Scientist: The flagellar export chaperone FliS presents helices on which greasy side chains lie beside charged ones. How does a binder cover the former while accommodating the latter?

The target sequence is: MGYSSGAKQYKKNQIETASPKQLVILLYEGAIKFIRLGELAVEKKEYDKVNTNLIKAQDIVAELMVSLNHQDGGNAIASELENLYSFILNQLIQANLHKDKEKMSEARGLMTELLEAWTSI

The starting minibinder, 89 residues long, is: MTEMEKVYARVLEKAESSSPEDLREEGRRFLAIILEAIKNAKTEEEKQAILNAQTKAAQEFLDRVRRGEVPDSDPDLIAYADRLAAVSQ

Here is the predicted structure of the unmutated complex.
Amino acid sequence: MGYSSGAKQYKKNQIETASPKQLVILLYEGAIKFIRLGELAVEKKEYDKVNTNLIKAQDIVAELMVSLNHQDGGNAIASELENLYSFILNQLIQANLHKDKEKMSEARGLMTELLEAWTSI
Amino acid sequence: MTEMEKVYARVLEKAESSSPEDLREEGRRFLAIILEAIKNAKTEEEKQAILNAQTKAAQEFLDRVRRGEVPDSDPDLIAYADRLAAVSQ
């Protein structure tokens, strides 16, 4: 991809200055936003927009999974987060495949509850 | 294969090998376990350990970026930056 050097440098600087917790919160908020946009697109029967928004949400959940700390001793919380994210990612894939607004809402609810918990610590 | 592609493959393989019934109950069970662990974290050390479960790999990656150990062409860096940009607006 031909990225402009200015845009590429800006994104690298943003990564270098953010705290890990702030990045997680932004990712959660983004995923929740994209799921909600997918739900709206289902109601309008704009299925190309359902695909676009749900793929963005899926990619965010996958990024959260890549970021999990599985090193050294199998962190029990990391394993449960992996299980939850795997479930959510599959839910989003199936919701997009079937244009199922209810599965979208359920996945969004799980993300929202967990976001509130992250914010409390 | 990128780390993202490995995640998708792992999730789809797990879904194929698992019963799909009652998947909603399964998600709430995982969530309940996590929320209970967070609720029971009393010390700052316990809270930090929970946070590290999600953030330590990201923190280590960011530290490598800050040390210049991750080239600008690294596909994981590009993907991460793209996602952050998409959600930052």

Colleague: We can compare mutations in the binder against the best design so far, the reference. All structures and binding effects here are computed from modelled interfaces, not measured.

Scientist: Binder Ala85, in helix 4, touches target Lys11. With alanine 85 to serine, does the binder become less sticky?

Colleague: No, it is predicted to be equally sticky. Serine keeps that contact, its hydroxyl apparently adding little, so the start remains the reference.

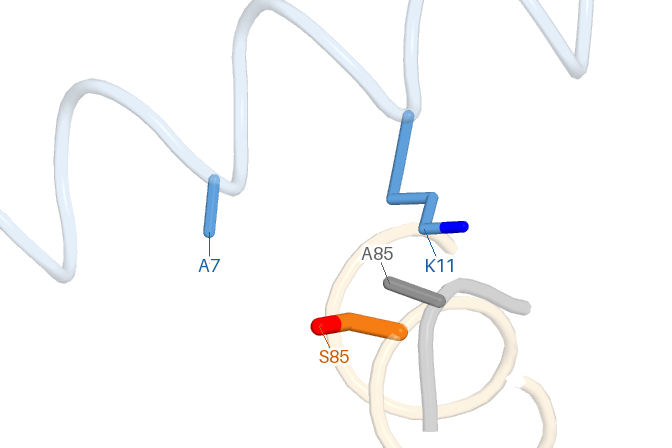
Alanine 85 to serine near target Ala7 and Lys11, with the old side chain gray, the new orange and target residues blue. These views use one predicted model apiece and draw its polar contacts as dashes; some don't hold up in repeat predictions, and the text doesn't count them.

Scientist: Binder Phe30, in helix 2, lies against target Asn83 and Leu84. Does binding rise after phenylalanine 30 to serine?

Colleague: Yes, predicted binding rises, and this becomes the reference. Serine hydrogen-bonds to target Glu80 and Asn83. This largely polar patch may accommodate a small side chain more easily than a ring.

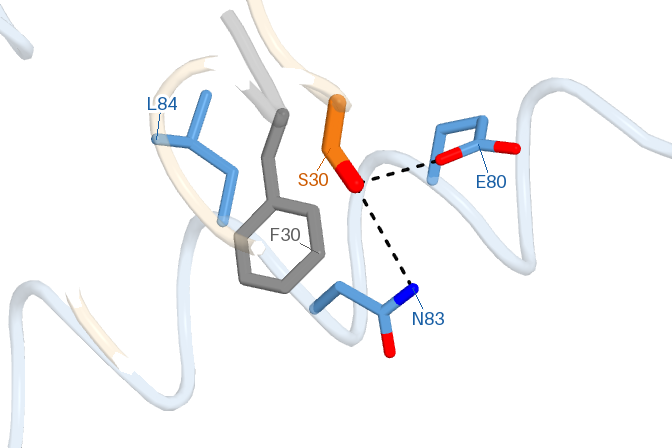
Phenylalanine 30 to serine beside target Glu80, Asn83 and Leu84.

Scientist: In helix 2, Arg24 touches target Phe87 and pairs with Glu106, while binder Ile33 meets target Glu80. Would arginine 24 to lysine plus isoleucine 33 to phenylalanine be an upgrade?

Colleague: No, more of a wash in the predictions, so neither is kept. Lysine preserves the salt bridge, and the ring additionally reaches target Ala76 and Ile77, without evident net benefit.

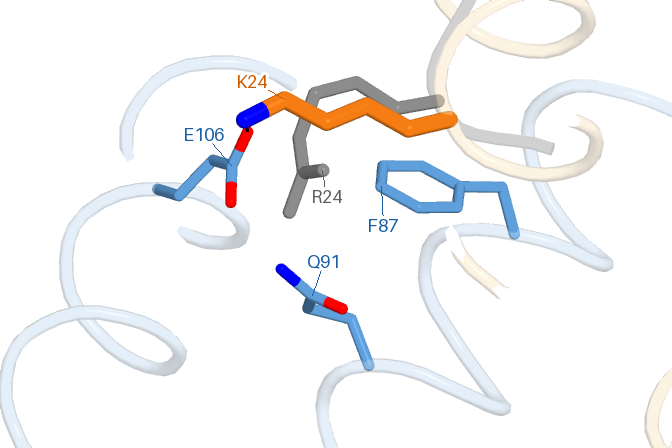
Arginine 24 to lysine near target Phe87, Gln91 and Glu106.

Scientist: Binder Leu31 contacts target Leu84, Glu113 and Leu114, while Ala57, in binder helix 3, has no lasting partner. True or false: leucine 31 to lysine with alanine 57 to glycine changes binding very little.

Colleague: False; modelled binding improves, and both enter the reference. Lysine lies along target Leu84 and Leu110 and forms a salt bridge with Glu113. Glycine makes a backbone hydrogen bond with target Ser67. Either could help, and this trial cannot separate them.

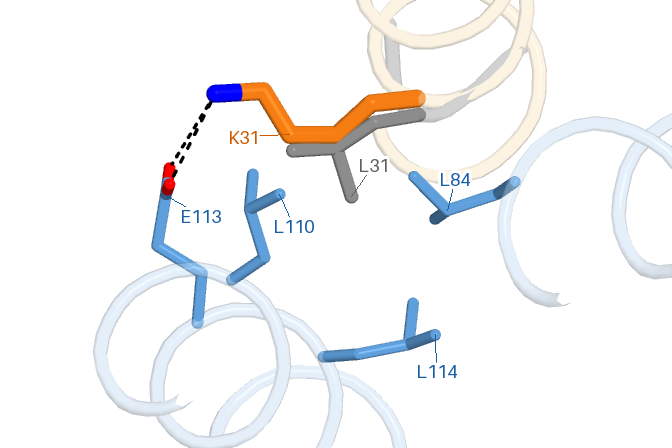
Leucine 31 to lysine among target Leu84, Leu110, Glu113 and Leu114.

Scientist: Binder Glu26 touches target Asn83, and binder Gln59 rests on target Pro20. Which direction does binding move with glutamate 26 to lysine and glutamine 59 to phenylalanine?

Colleague: Downward, by prediction, so both are dropped. Each keeps its partner, but binder Lys14 loses its hydrogen bond to target Asn83, and binder Ile38 and Leu51 lose target Ile121. Those losses may matter, though which mutation causes them is unclear.

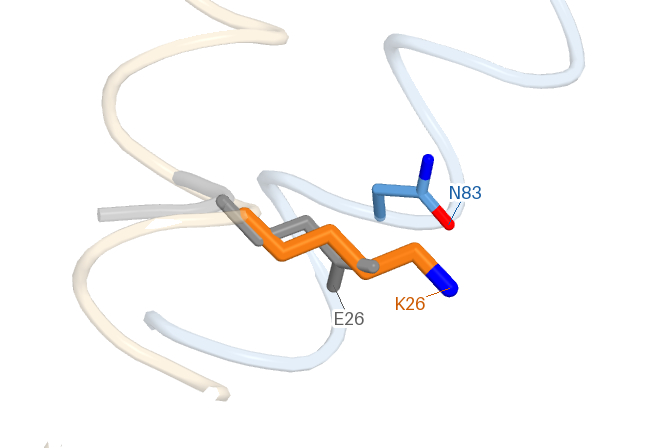
Glutamate 26 to lysine beside target Asn83.

Scientist: Binder Lys14, in helix 1, hydrogen-bonds to target Asn83, and the binder's loop residue Val70 grazes target Lys12. Do lysine 14 to asparagine and valine 70 to glutamine make it less sticky?

Colleague: No, equally sticky in the model, and the reference stands. Asparagine only brushes target Ser86, and glutamine finds no stable partner, suggesting that the lysine's hydrogen bond is dispensable.

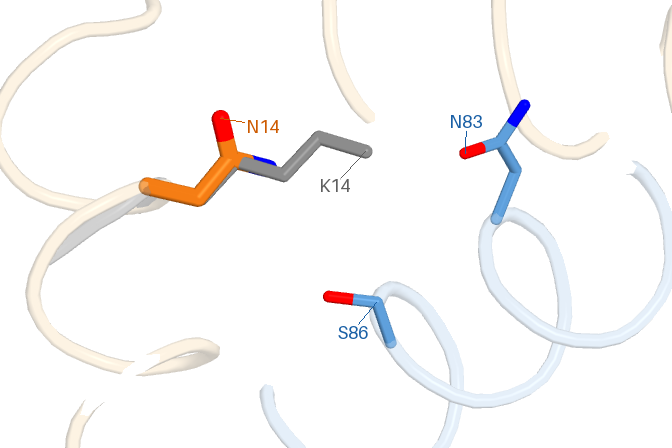
Lysine 14 to asparagine near target Asn83 and Ser86.

Scientist: Binder Tyr8 nestles against target Gln58, Ala62, Leu89 and Ile93 and hydrogen-bonds to Asp59. Binder Tyr80 covers target Ile15, Leu23, Leu26 and Leu27. Does binding rise after tyrosine 8 to arginine and tyrosine 80 to phenylalanine?

Colleague: No, it is predicted to fall, and neither is kept. Arginine bonds with target Gln58 and Asp59 but gives up the hydrophobic contacts, whereas phenylalanine retains most of its own. That makes position 8 the likelier cause, without isolating it.

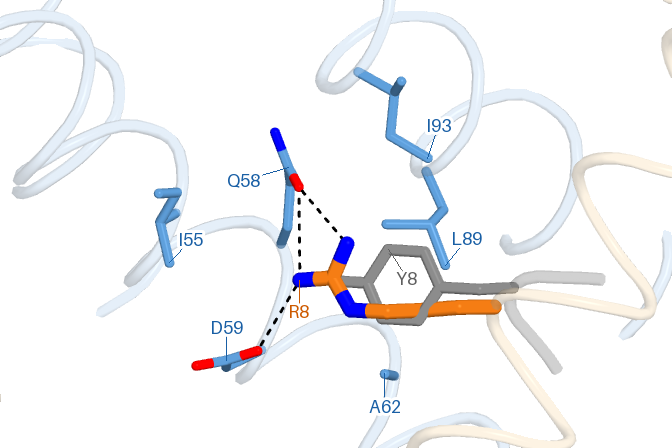
Tyrosine 8 to arginine among target Gln58, Asp59, Ala62, Leu89 and Ile93.

Scientist: Binder Ser30 hydrogen-bonds to target Glu80 and Asn83. Suppose someone changes serine 30 to histidine. Is that an upgrade?

Colleague: No, a predicted downgrade, so serine stays. Histidine still bonds to target Glu80, but leans on Asn83 and Leu84 as phenylalanine does. Bulk seems unwelcome here even when polar.

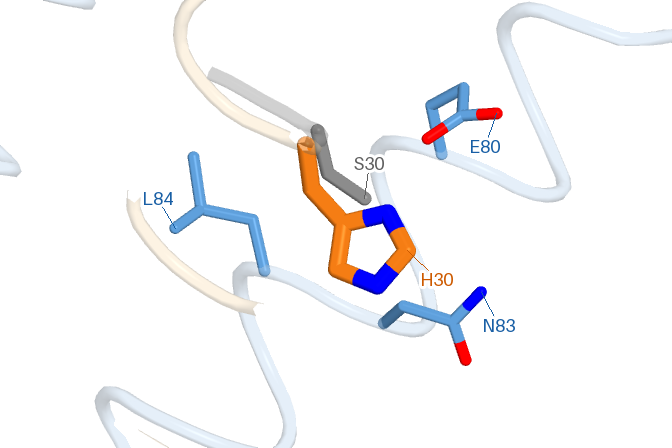
Serine 30 to histidine beside target Glu80, Asn83 and Leu84.

Scientist: Binder Leu12 skims target Ile93, while binder Arg24 meets target Phe87 and Glu106, close to the like-charged Lys103. True or false: leucine 12 to valine with arginine 24 to valine changes binding very little.

Colleague: False; computed binding deteriorates, and the reference holds. Binder Val12 has no steady partner, and Val24 keeps only target Phe87. Losing the salt bridge may contribute, but so may shortening residue 12.

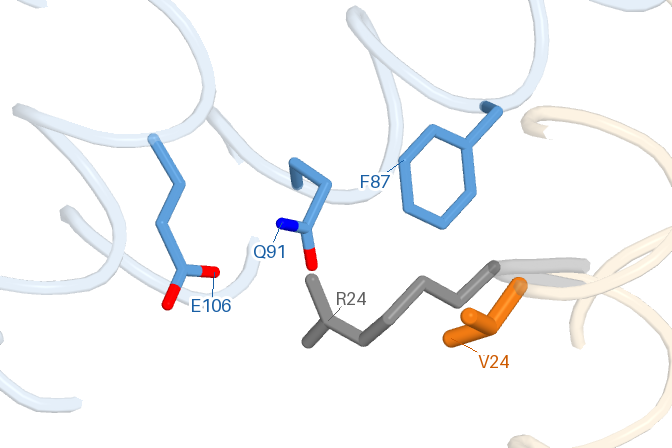
Arginine 24 to valine near target Phe87, Gln91 and Glu106.

Scientist: Binder Arg83, in helix 4, contacts target Leu27 and Ile60 and forms a salt bridge with Glu63. Which direction does binding move with arginine 83 to alanine?

Colleague: Upward, in the prediction, making this the reference. Alanine sits against target Leu26 and Leu27, and binder Ala79 gains target Ile60. A small nonpolar group probably fits this greasy patch well enough to outweigh the lost salt bridge.

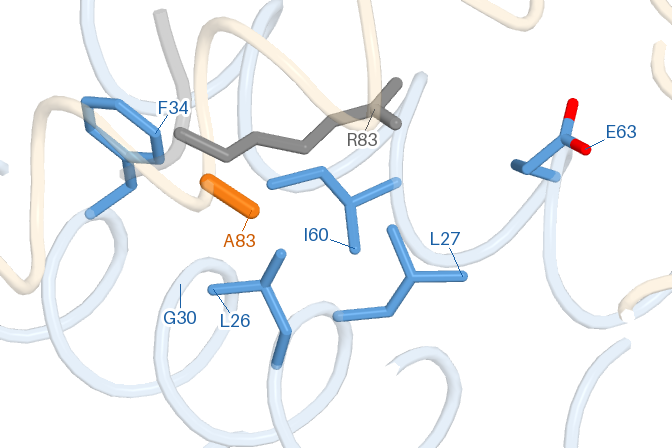
Arginine 83 to alanine among target Leu26, Leu27, Ile60 and Glu63.

Scientist: Binder Arg24 still meets target Phe87 and Glu106, and binder Ala86 touches target Lys33 and Phe34. With arginine 24 to asparagine and alanine 86 to isoleucine, is the binder less sticky?

Colleague: No, it is expected to be equally sticky, and neither carries forward. Asparagine loses the salt bridge, while isoleucine adds target Gly30 and Leu37. The effects may cancel, or both may be small.

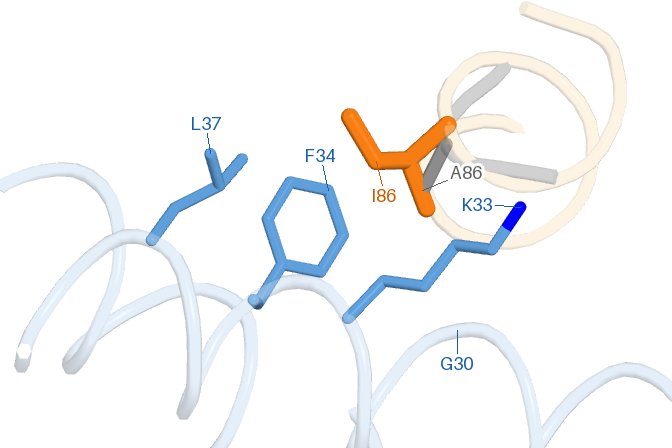
Alanine 86 to isoleucine near target Gly30, Lys33, Phe34 and Leu37.

Scientist: In binder helix 3, Glu60 grazes target Gln71, and binder Leu62 contacts target Glu16, Pro20 and Leu23. Does binding rise after glutamate 60 to aspartate and leucine 62 to lysine?

Colleague: No, predicted binding stays flat, leaving the reference unchanged. Aspartate has no lasting contact. Lysine keeps target Glu16 and Leu23 and bonds to the backbone of Ala18, its long carbon chain perhaps standing in for leucine.

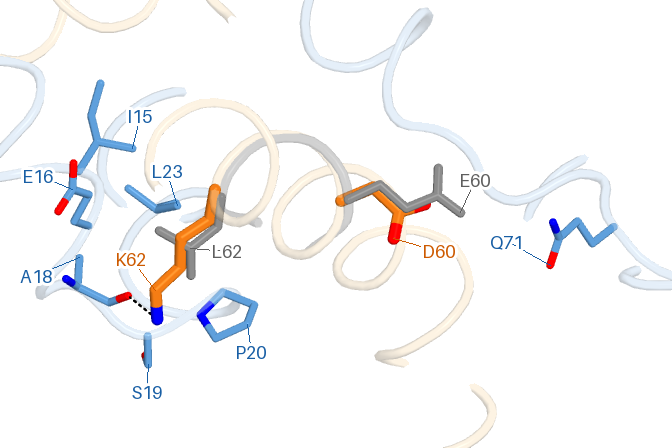
Leucine 62 to lysine and glutamate 60 to aspartate, with target Glu16, Ala18, Pro20, Leu23 and Gln71.

Scientist: Binder Lys31 lies along target Leu84 and Leu110 and pairs with Glu113. Suppose someone reverts lysine 31 to leucine. Is that an upgrade?

Colleague: No, the model calls it a wash, so lysine stays. Leucine retains only target Leu84, while binder Arg28 gains a salt bridge to target Glu106. Lysine thus looks unnecessary, hinting that the earlier paired gain owes more to position 57.

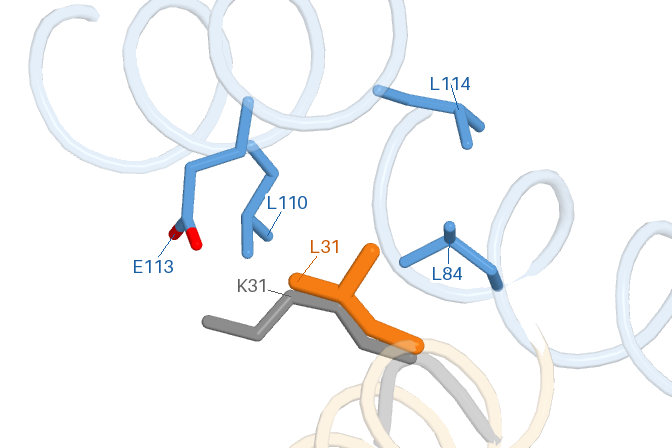
Lysine 31 to leucine among target Leu84, Leu110, Glu113 and Leu114.

Scientist: Binder Gly57 shares a backbone hydrogen bond with target Ser67. True or false: glycine 57 to lysine changes binding very little.

Colleague: True, as modelled, and glycine remains. Lysine loses that bond but lies along target Ser67, Leu68 and Asn69, which may compensate. Glycine is evidently not the only option here.

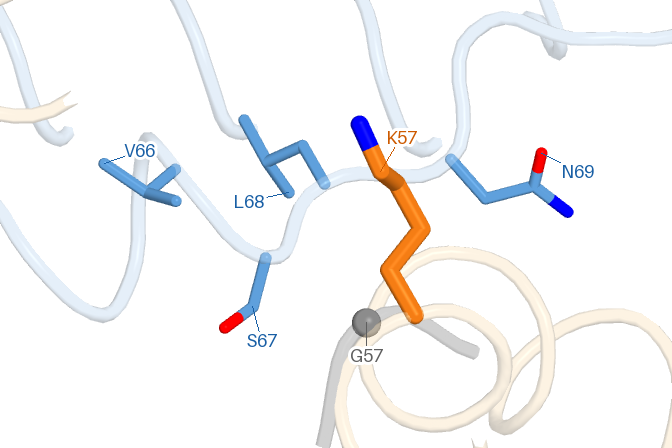
Glycine 57 to lysine beside target Val66, Ser67, Leu68 and Asn69.

Scientist: Binder Leu62 touches target Glu16, Pro20 and Leu23, and binder Tyr80 now covers target Ile15, Leu23, Leu27 and Glu63. Which way does binding move with leucine 62 to tyrosine and tyrosine 80 to glutamine?

Colleague: Downward, by prediction, so both are discarded. The new tyrosine keeps only target Leu23, and glutamine scarcely reaches target Leu26. Poorer hydrophobic coverage is the likely cost, and either mutation could contribute.

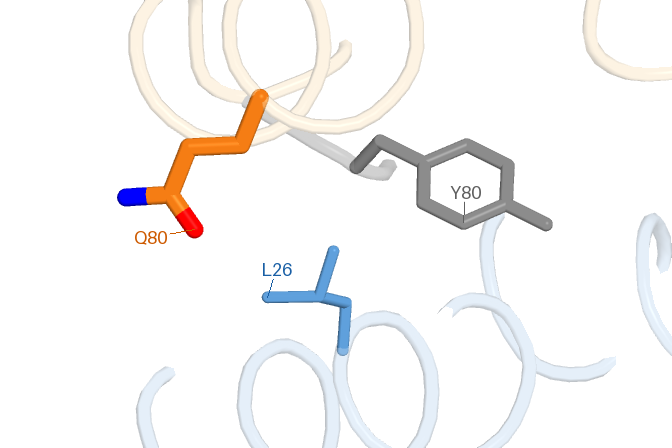
Tyrosine 80 to glutamine near target Leu26, with the old binder laid onto the new pose.

Scientist: In this reference, binder Ala85 only brushes target Lys11. Does alanine 85 to serine make it less sticky?

Colleague: No, equally sticky by computation, so alanine stays. Serine makes the same glancing contact, probably too peripheral to matter.

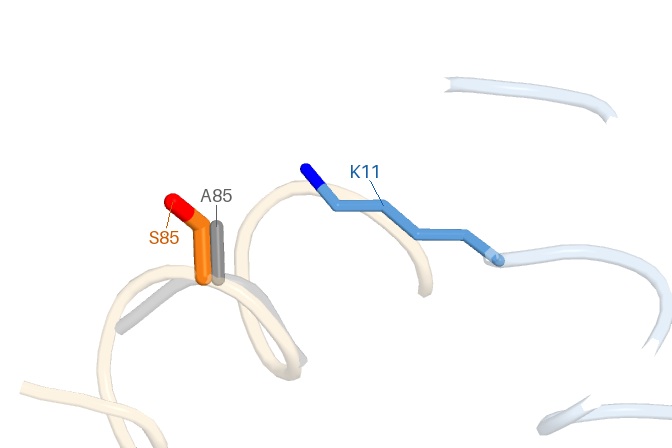
Alanine 85 to serine beside target Lys11.

Scientist: Binder Ser30 still hydrogen-bonds to target Glu80 and Asn83. Does binding rise after serine 30 to glycine?

Colleague: No, it is predicted to stay flat, and serine is retained. Glycine loses those bonds and hardly reaches target Glu80. Since it matches serine while phenylalanine and histidine fare worse, small size probably matters more than hydrogen bonding.

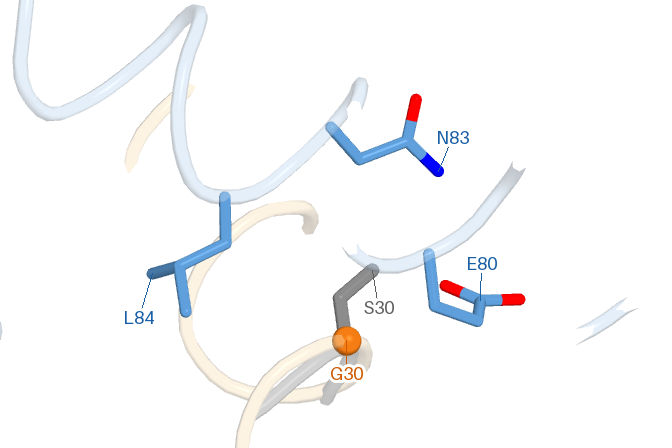
Serine 30 to glycine near target Glu80, Asn83 and Leu84.

Scientist: Binder Glu3 touches target Val66, and binder Asp76 sits against the like-charged target Glu63. Would glutamate 3 to lysine with aspartate 76 to serine be an upgrade?

Colleague: No, a predicted wash, and neither is adopted. Lysine keeps target Val66, and serine replaces the charge clash with a hydrogen bond to target Glu63. Binder Arg66 loses its bond to target Ala18, but the contacts do not clearly explain the absent gain.

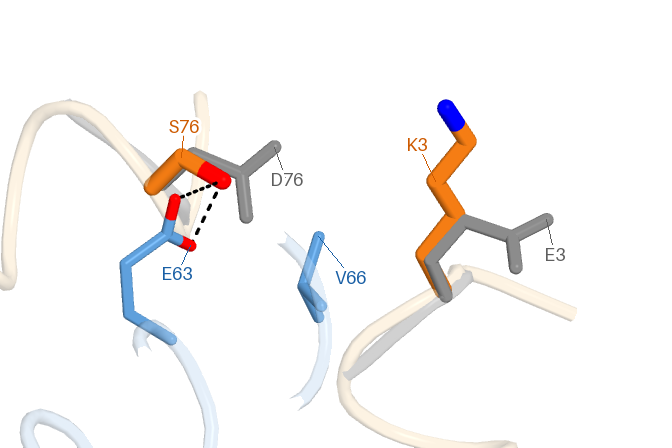
Aspartate 76 to serine and glutamate 3 to lysine, with target Glu63 and Val66.

Scientist: Which design ranks best overall?

Colleague: The one combining phenylalanine 30 to serine, leucine 31 to lysine, alanine 57 to glycine and arginine 83 to alanine. Its predicted binding is far better than the start's, and its interface is confidently modelled.

Its sequence is: MTEMEKVYARVLEKAESSSPEDLREEGRRSKAIILEAIKNAKTEEEKQAILNAQTKGAQEFLDRVRRGEVPDSDPDLIAYADALAAVSQ

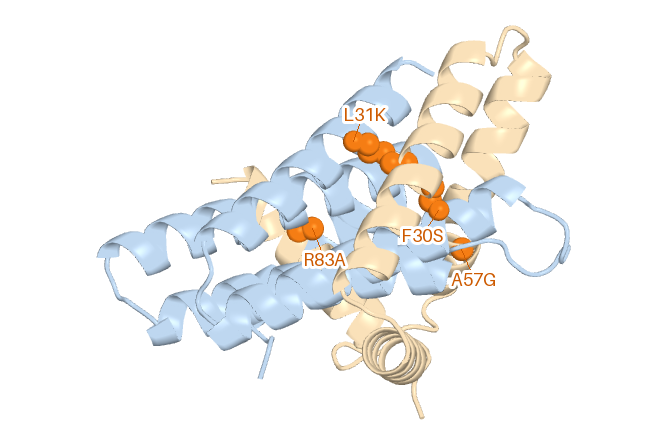
The whole final complex, with the target pale blue, the binder pale orange and side chains that differ from the start as orange spheres.

Scientist: So what does this target want from a binder?

Colleague: Most clearly, the predictions favor small side chains at binder positions 30 and 83: serine or glycine facing target Glu80, and alanine against target Leu26 and Leu27. Paired trials also suggest keeping binder Tyr8 against target Leu89 and Ile93, and hydrophobic coverage around target Leu23 from binder Leu62 and Tyr80. Binder Ile50, Leu51 and Gln54 meet target Trp118, though no trial tests them.

Binder position 31 accepts lysine or leucine, and 57 glycine or lysine. The predictions disfavor rings at 30, arginine at 83 and pairs of mutations that strip away the tyrosines' hydrophobic contacts. An extra salt bridge or hydrogen bond does not by itself promise better predicted binding.